An arginine, on a loop just past the end of a strand, stood out at this site on the 3'-phosphoesterase domain of DNA ligase D, offering both a positive charge and a long aliphatic stem. The binder was an 87-residue helical minibinder. Nothing was measured: every structure and outcome here came from a prediction model.

Target: MARARFVVHEHAARRAGLHYDLRIEMDGVLKDWAFRKPPPIEPGVKRYGVQQEDHDLSWLDFEGEIKEGYGAGTMKIWDKGEYELLEMDKEKMVLRLYGSKLRGRYILLRFKDGWLFFKTGV

Starting binder: RRRFLEYDPEIARRFRRMARFLEEHARRSRDADEIARLYRRVSDAYNRNRPHTHESIYNLYKDVQFIAIDWFEGNDLDALLREELAR

This is the structural model for those sequences.
């Protein structure tokens, strides 16, 4: 399977406040989800978040200040690496992550017009 | 600077479904009731601005989404998921 890239940004936004943006490279863009807490490193914890608009691939390596717009604030890389897409349908994505913090099998599961994000067993 | 975005009817439908879900929990949470009312107000404003919506209304939609995330994170997500799957 081809590997693609992911990044998780810690985003200290002036309007929305602190949150974590999960961004995965897919179809020439970054697919983007916002969560209030850091993605789980271990099984047993689920995060709820919402998918946001696609982002340009230039965001994969971005750190710094965003000066204007809804997301104005500061952004720092919390984790990054590669991932493999193991399964996908309209309700679910199963990923294997190869980050520094996020490692192993993860699920993004559609729930109440948002998404649950969590690590499964090994 | 963007001022207007194309109307997406799926956004409006998602907002109203979320409002209904939160209303079902209003007896257990005053915050759920308040958030449901916010979703309905923003959804109504979004619908009135067809075929395009002003950026400021879209930003309110994002604000309410973050408020809803906070509500979900303050709940037992496994229990909420089990309740939904049992329907």
């Amino acid at each position: 399977m081809a590997r693609a890239r992911f990044v998780v940004h810690e985003h200290a936004a002036r309007r929305a406040g602190l949150h974590y943006d999960l961004r995965i490279e897919m179809d020439g863009v970054l697919k983007d989800w916002a969560f209030r807490k850091p993605p789980p490193i271990e099984p047993g914890v689920k995060r709820y978040g919402v998918q946001q608009e696609d982002h340009d691939l230039s965001w994969l390596d971005f750190e710094g200040e965003i000066k204007e717009g809804y997301g104005a604030g500061t952004m720092k890389i919390w984790d990054k690496g590669e991932y493999e897409l193991l399964e996908m349908d309209k309700e679910k994505m199963v990923l294997r992550l190869y980050g520094s913090k996020l490692r192993g099998r993860y699920i993004l599961l559609r729930f109440k017009d948002g998404w649950l994000f969590f690590k499964t067993g090994v | 600077r963007r001022r207007f975005l194309e109307y997406d009817p799926e956004i409006a439908r998602r907002f109203r479904r979320m409002a209904r879900f939160l209303e079902e929990h209003a007896r257990r949470s005053r915050d759920a009731d308040e958030i449901a009312r916010l979703y309905r107000r923003v959804s109504d404003a979004y619908n009135r601005n067809r075929p395009h919506t002003h950026e400021s209304i879209y930003n309110l939609y994002k604000d309410v989404q973050f408020i809803a995330i906070d509500w979900f994170e303050g709940n037992d997500l496994d229990a909420l998921l089990r309740e939904e799957l049992a329907r």

That arginine, target R36, met binder F66, I69 and D70 on helix 3, while helix 4 lay along target L109, F111 and L116. Each variant was compared with the baseline, the best design up to that point. Mutations always refer to the binder.

## Variant 1: F72M

F72, on helix 3, rested against target Y48 and F111. Methionine was predicted to be beneficial and entered the baseline. It kept both partners, and binder Y39 and Y61 gained contact with target D113. A flexible side chain may have let the helices settle differently.

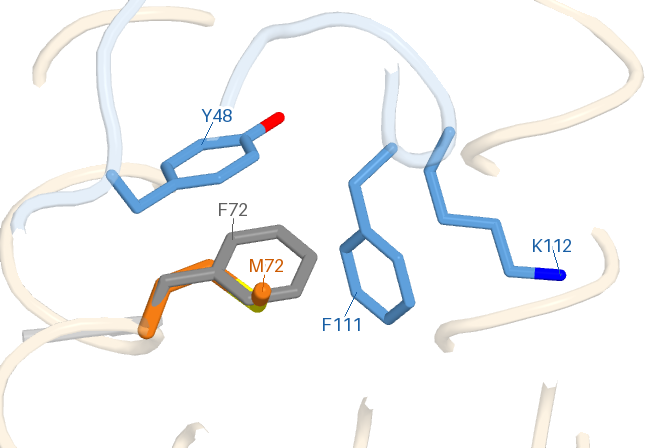
F72M beside target Y48, F111 and K112, with the old side chain gray, the new one orange and target residues blue. The close-ups each come from a single predicted structure, whose polar contacts are dashed; the text follows the consensus of the predictions, so the two can differ.

## Variant 2: H25R+M72F

H25, on helix 1, had no lasting target contact, and M72 touched target Y48 and F111. The pair came out ahead in the prediction and was carried forward. The restored F72 met target Y48 and K112, and binder E73 gained a salt bridge to target K37. Only H25R now differed from the start, implying that it helped, though R25 made no contact that would explain why.

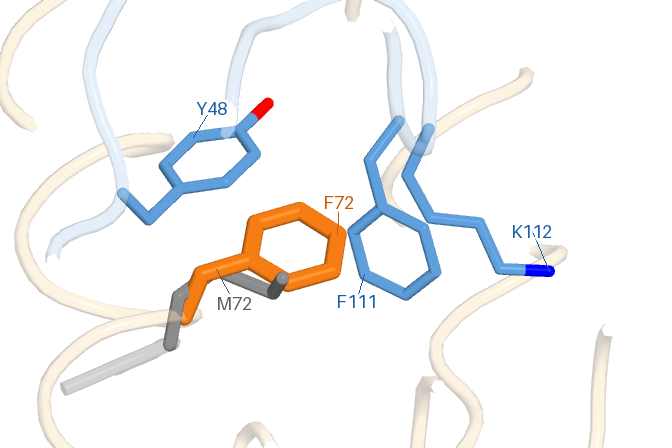
M72F with target Y48, F111 and K112.

## Variant 3: Y39F+I67A

Y39, on helix 2, lay against target V50 and D113; I67, on helix 3, was off the interface. The result was predicted to be neutral, and the baseline stood. F39 kept both partners, suggesting that the hydroxyl was dispensable.

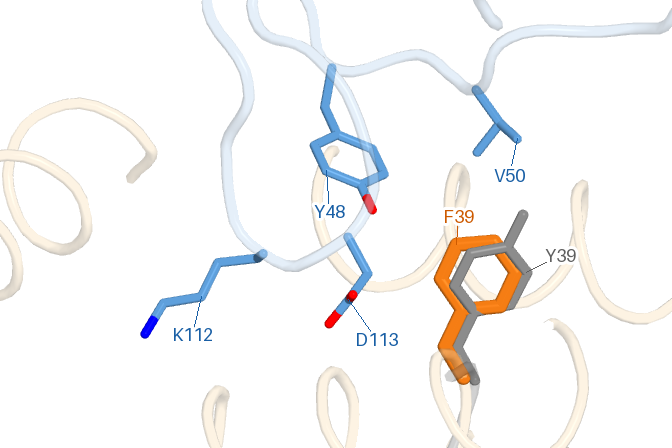
Y39F with target Y48, V50, K112 and D113.

## Variant 4: Y39K+D70E+L77I+E84Q

Y39 touched target V50 and D113, and D70 paired with target R36. On helix 4, L77 contacted target K46, R47, Y48 and L116, while E84 met F111 and formed a salt bridge with K112. The set was expected to reduce affinity greatly. E70 kept its salt bridge, but K39 left the interface, I77 lost R47 and Y48, and Q84 lost the charge pairing. Any of these losses could have contributed.

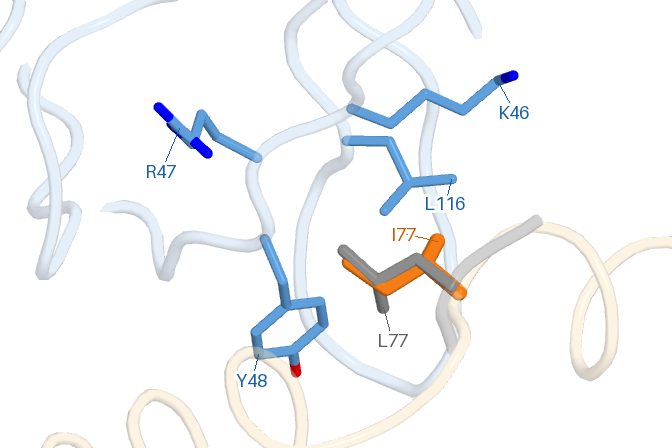
L77I with target K46, R47, Y48 and L116.

## Variant 5: F21R+R37D+F72M+L81F

Binder F21 and R37 had no regular target partners. F72 touched target Y48 and K112, and L81, on helix 4, touched K46, F111 and L116. The prediction was essentially unchanged, so none was kept. M72 retained its partners, D37 grazed target D113, and F81 additionally reached L109. This hydrophobic patch seemed to have room for a ring.

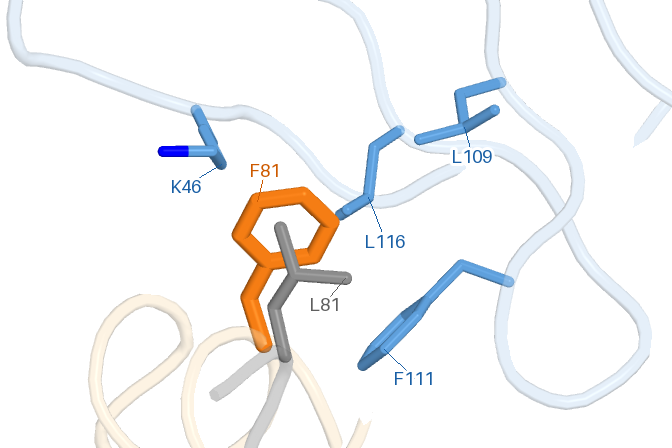
L81F with target K46, L109, F111 and L116.

## Variant 6: R3W+K62L+F66Q+L77H

Loop residue R3 brushed target E53. K62, on helix 3, bonded to target Q52 and E53 and lay against Y70. F66 sat among target A16, H19, A34, R36 and Y70, and L77 against K46 through Y48 and L116. This variant came out far behind in the prediction. The binder shifted, W3 and H77 made no lasting contact, L62 only grazed R36, and Q66 merely hydrogen-bonded to it. Stripping nonpolar anchors and a salt bridge together probably unseated it.

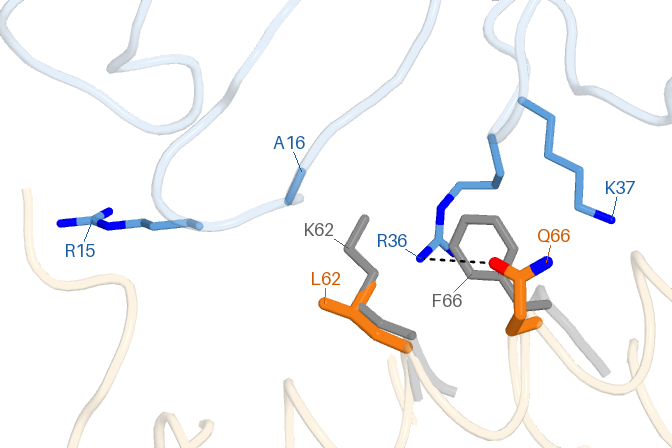
F66Q and K62L near target R15, A16, R36 and K37, with the old binder overlaid on the new pose.

## Variant 7: D33W+F66Y

D33, on helix 2, formed a salt bridge with target K112, and F66 occupied the pocket between target H19 and R36. The pair was predicted to be strongly deleterious. W33 lost the target, whereas Y66 kept the pocket contacts and added a hydrogen bond to H19. The missing salt bridge or a poorly accommodated hydroxyl could have been responsible.

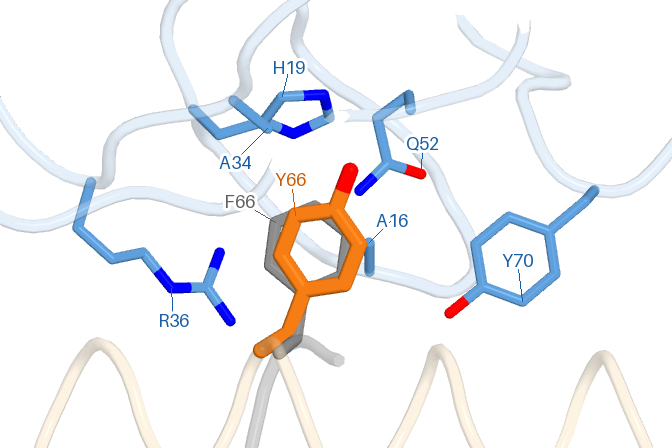
F66Y with target A16, H19, A34, R36, Q52 and Y70.

## Variant 8: E73D

E73, on helix 3, paired with target K37 and hydrogen-bonded to the backbone of Y48. Aspartate was expected to reduce affinity sharply. D73 kept the salt bridge and touched target R36, but lost the backbone bond. Being one methylene shorter, it apparently could not reach the strand, and charge alone did not compensate.

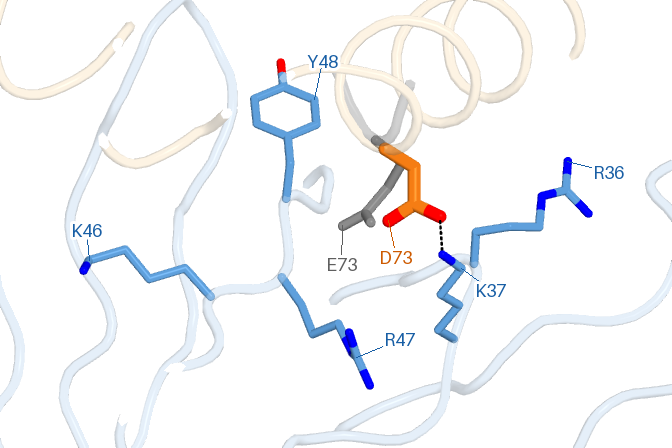
E73D with target R36, K37, K46, R47 and Y48.

## Variant 9: I69L

I69, on helix 3, nestled against target A34, R36, Y48, G49 and V50. Leucine fell far behind in the prediction. It traded V50 for target F35; binder E73 lost its salt bridge, and binder R48 approached the like-charged target R15. Since the isomers differ only in branching, this spot probably selected for shape as well as hydrophobicity.

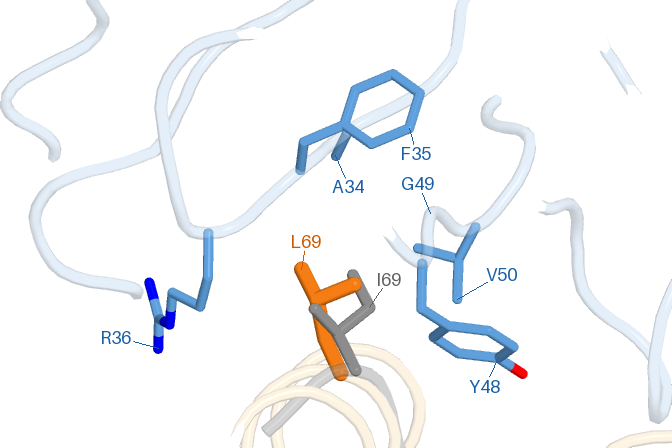
I69L with target A34, F35, R36, Y48, G49 and V50.

## Variant 10: R40G+L81Q

R40, on helix 2, leaned on target D113, and L81 on K46, F111 and L116. A large deleterious effect was predicted. G40 lost contact, while Q81 kept its neighbours and hydrogen-bonded to K46. An amide on a hydrophobic patch may have been costly, as may a glycine within a helix.

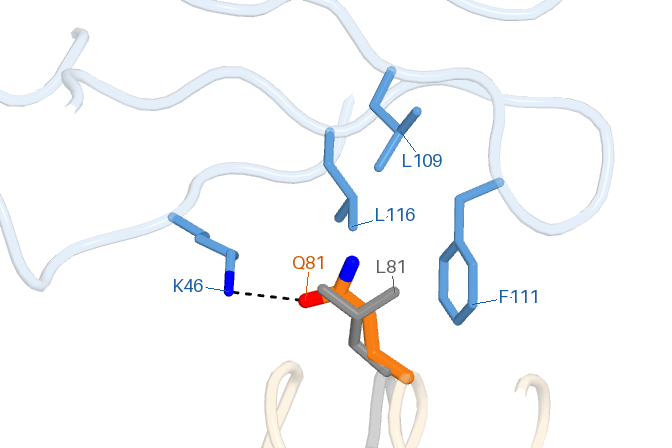
L81Q with target K46, L109, F111 and L116.

## Variant 11: N59Y+K62V+F66M+R87Q

N59, on helix 3, touched target R15 and Y70; K62 engaged Q52, E53 and Y70; and F66 filled its pocket. Terminal R87 sat near the like-charged target K112. The combination came out level in the prediction and was not kept. V62 retained only Y70, and M66 only H19 and R36. However, Y59 added target G69 and a hydrogen bond to the Y70 backbone, and Q87 removed the repulsion, so gains may have offset losses.

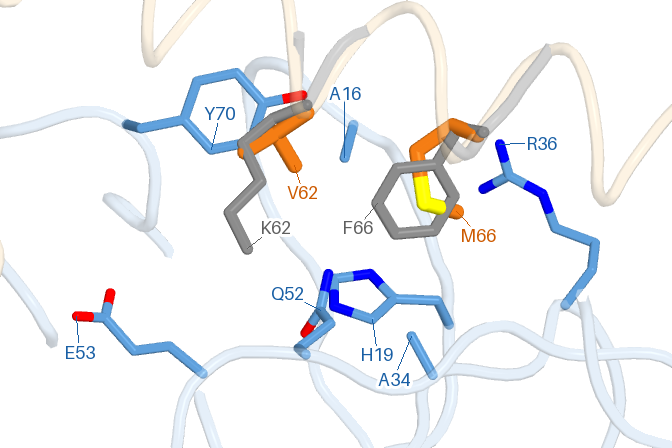
F66M and K62V with target A16, H19, A34, R36, Q52, E53 and Y70.

## Variant 12: N59W

N59 lay between target R15 and Y70. Tryptophan was predicted to be deleterious. It reached target G69, as tyrosine had, but lacked the backbone hydrogen bond. Bulk without that bond may have suited these loops poorly, though the contacts did not settle the cause.

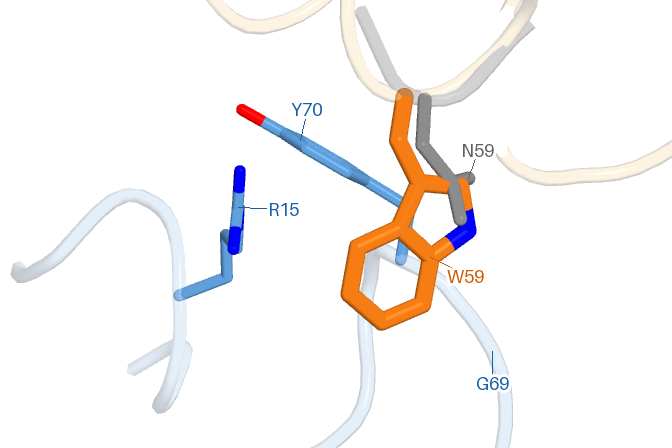
N59W with target R15, G69 and Y70.

## Variant 13: R40L

R40 rested on target D113. Leucine was neutral in the prediction, leaving the baseline in place. L40 kept the contact, so a positive charge appeared unnecessary here.

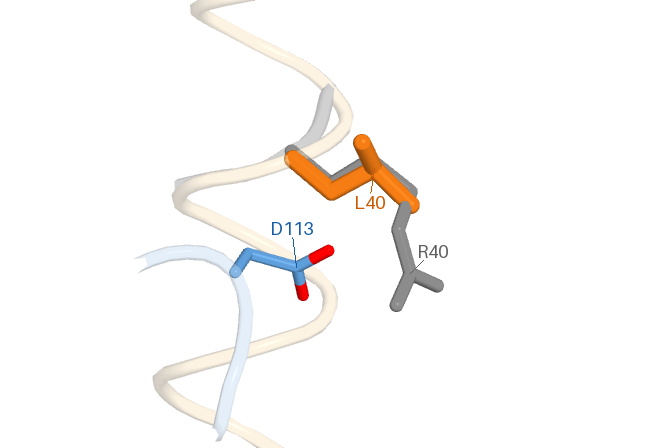
R40L with target D113.

## Variant 14: F15L+N47L+H54N+E73Q

F15 on helix 1, N47 on helix 2 and loop residue H54 were off the interface, while E73 bonded to target K37 and the Y48 backbone. The set was expected to enhance affinity and became the baseline. The first three positions remained out of contact. Q73 gave up the salt bridge but kept the backbone bond and lay against target K37 and R47. Together with E73D, this suggested that reach mattered more than charge, although the gain could not be assigned to one mutation.

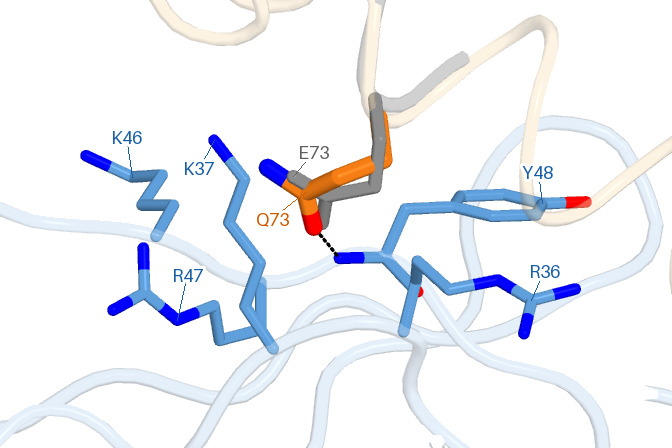
E73Q with target R36, K37, K46, R47 and Y48.

## Variant 15: Y39F+K62E+F66I+L80F

Y39 touched target V50 and D113, K62 engaged Q52, E53 and Y70, F66 held its pocket, and L80, on helix 4, met F111. The prediction put this variant far behind. The model could not place the binder reliably, so new contacts were unknown. E62 would have faced the like-charged E53, and I66 might have underfilled the pocket.

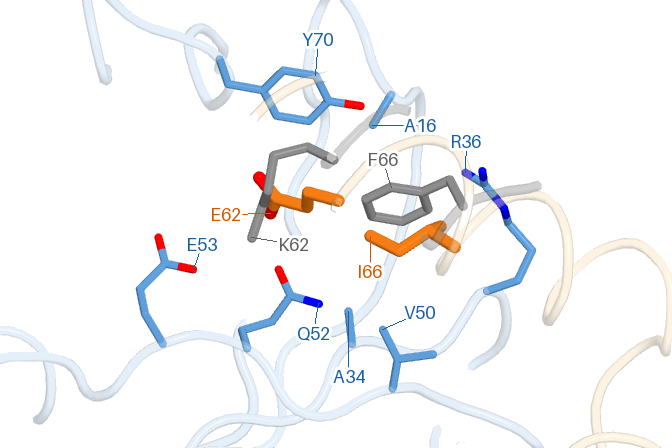
F66I and K62E overlaid on the earlier pose, near target A16, A34, R36, V50, Q52, E53 and Y70.

## Variant 16: N59D+I69P

N59 touched target Y70, and I69 touched A34, R36, G49 and V50. The pair was predicted to be highly deleterious. Again no dependable binding position emerged. Proline lacks the backbone NH that a helix needs and plausibly distorted helix 3, although N59D was not tested alone.

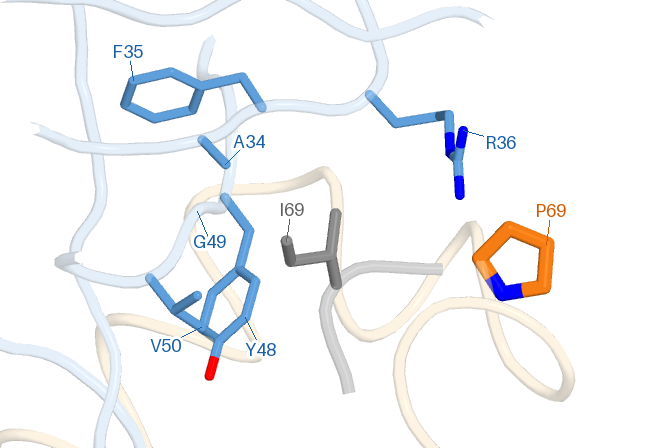
I69P overlaid on the earlier pose, near target A34, F35, R36, Y48, G49 and V50.

## The final design

Variant 14 was the best overall, far ahead of the start in the prediction and with a confidently modelled interface. It carried F15L, H25R, N47L, H54N and E73Q.

Final binder: RRRFLEYDPEIARRLRRMARFLEERARRSRDADEIARLYRRVSDAYLRNRPHTNESIYNLYKDVQFIAIDWFQGNDLDALLREELAR

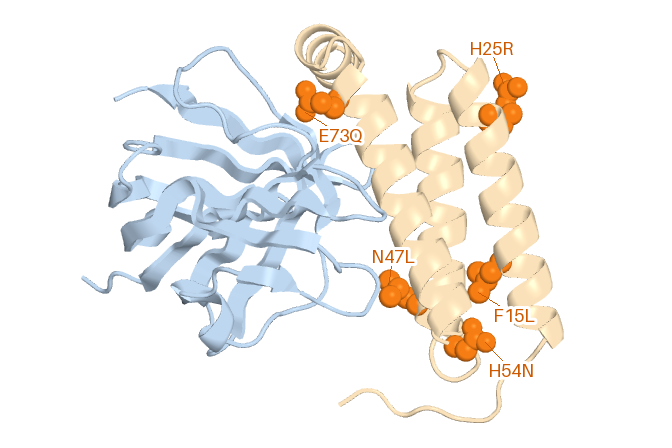
The final complex, with the target pale blue, the binder pale orange and side chains that differ from the start as orange spheres.

## What this target wants

The predictions favored an interface carried by helices 3 and 4. The clearest preferences were isoleucine at binder position 69, against target A34, G49 and V50, and glutamine or glutamate at 73, long enough to reach the target's Y48 backbone.

Evidence from combined mutations favored phenylalanine at 66, with methionine tolerated in one combination, and nonpolar side chains at 72, 77, 80 and 81 along target Y48, F111 and L116. A ring at 39 covered target V50. Around this core, the best design paired binder D33 and E84 with target K112, K62 with E53, D63 with R15, D70 with R36, and D78 with K46.

The predictions argued against leucine at 69, aspartate at 73 and tryptophan at 59. Less certainly, they disfavored polar residues at 66, 77 and 81, an acid at 62, and glycine or proline within the helices.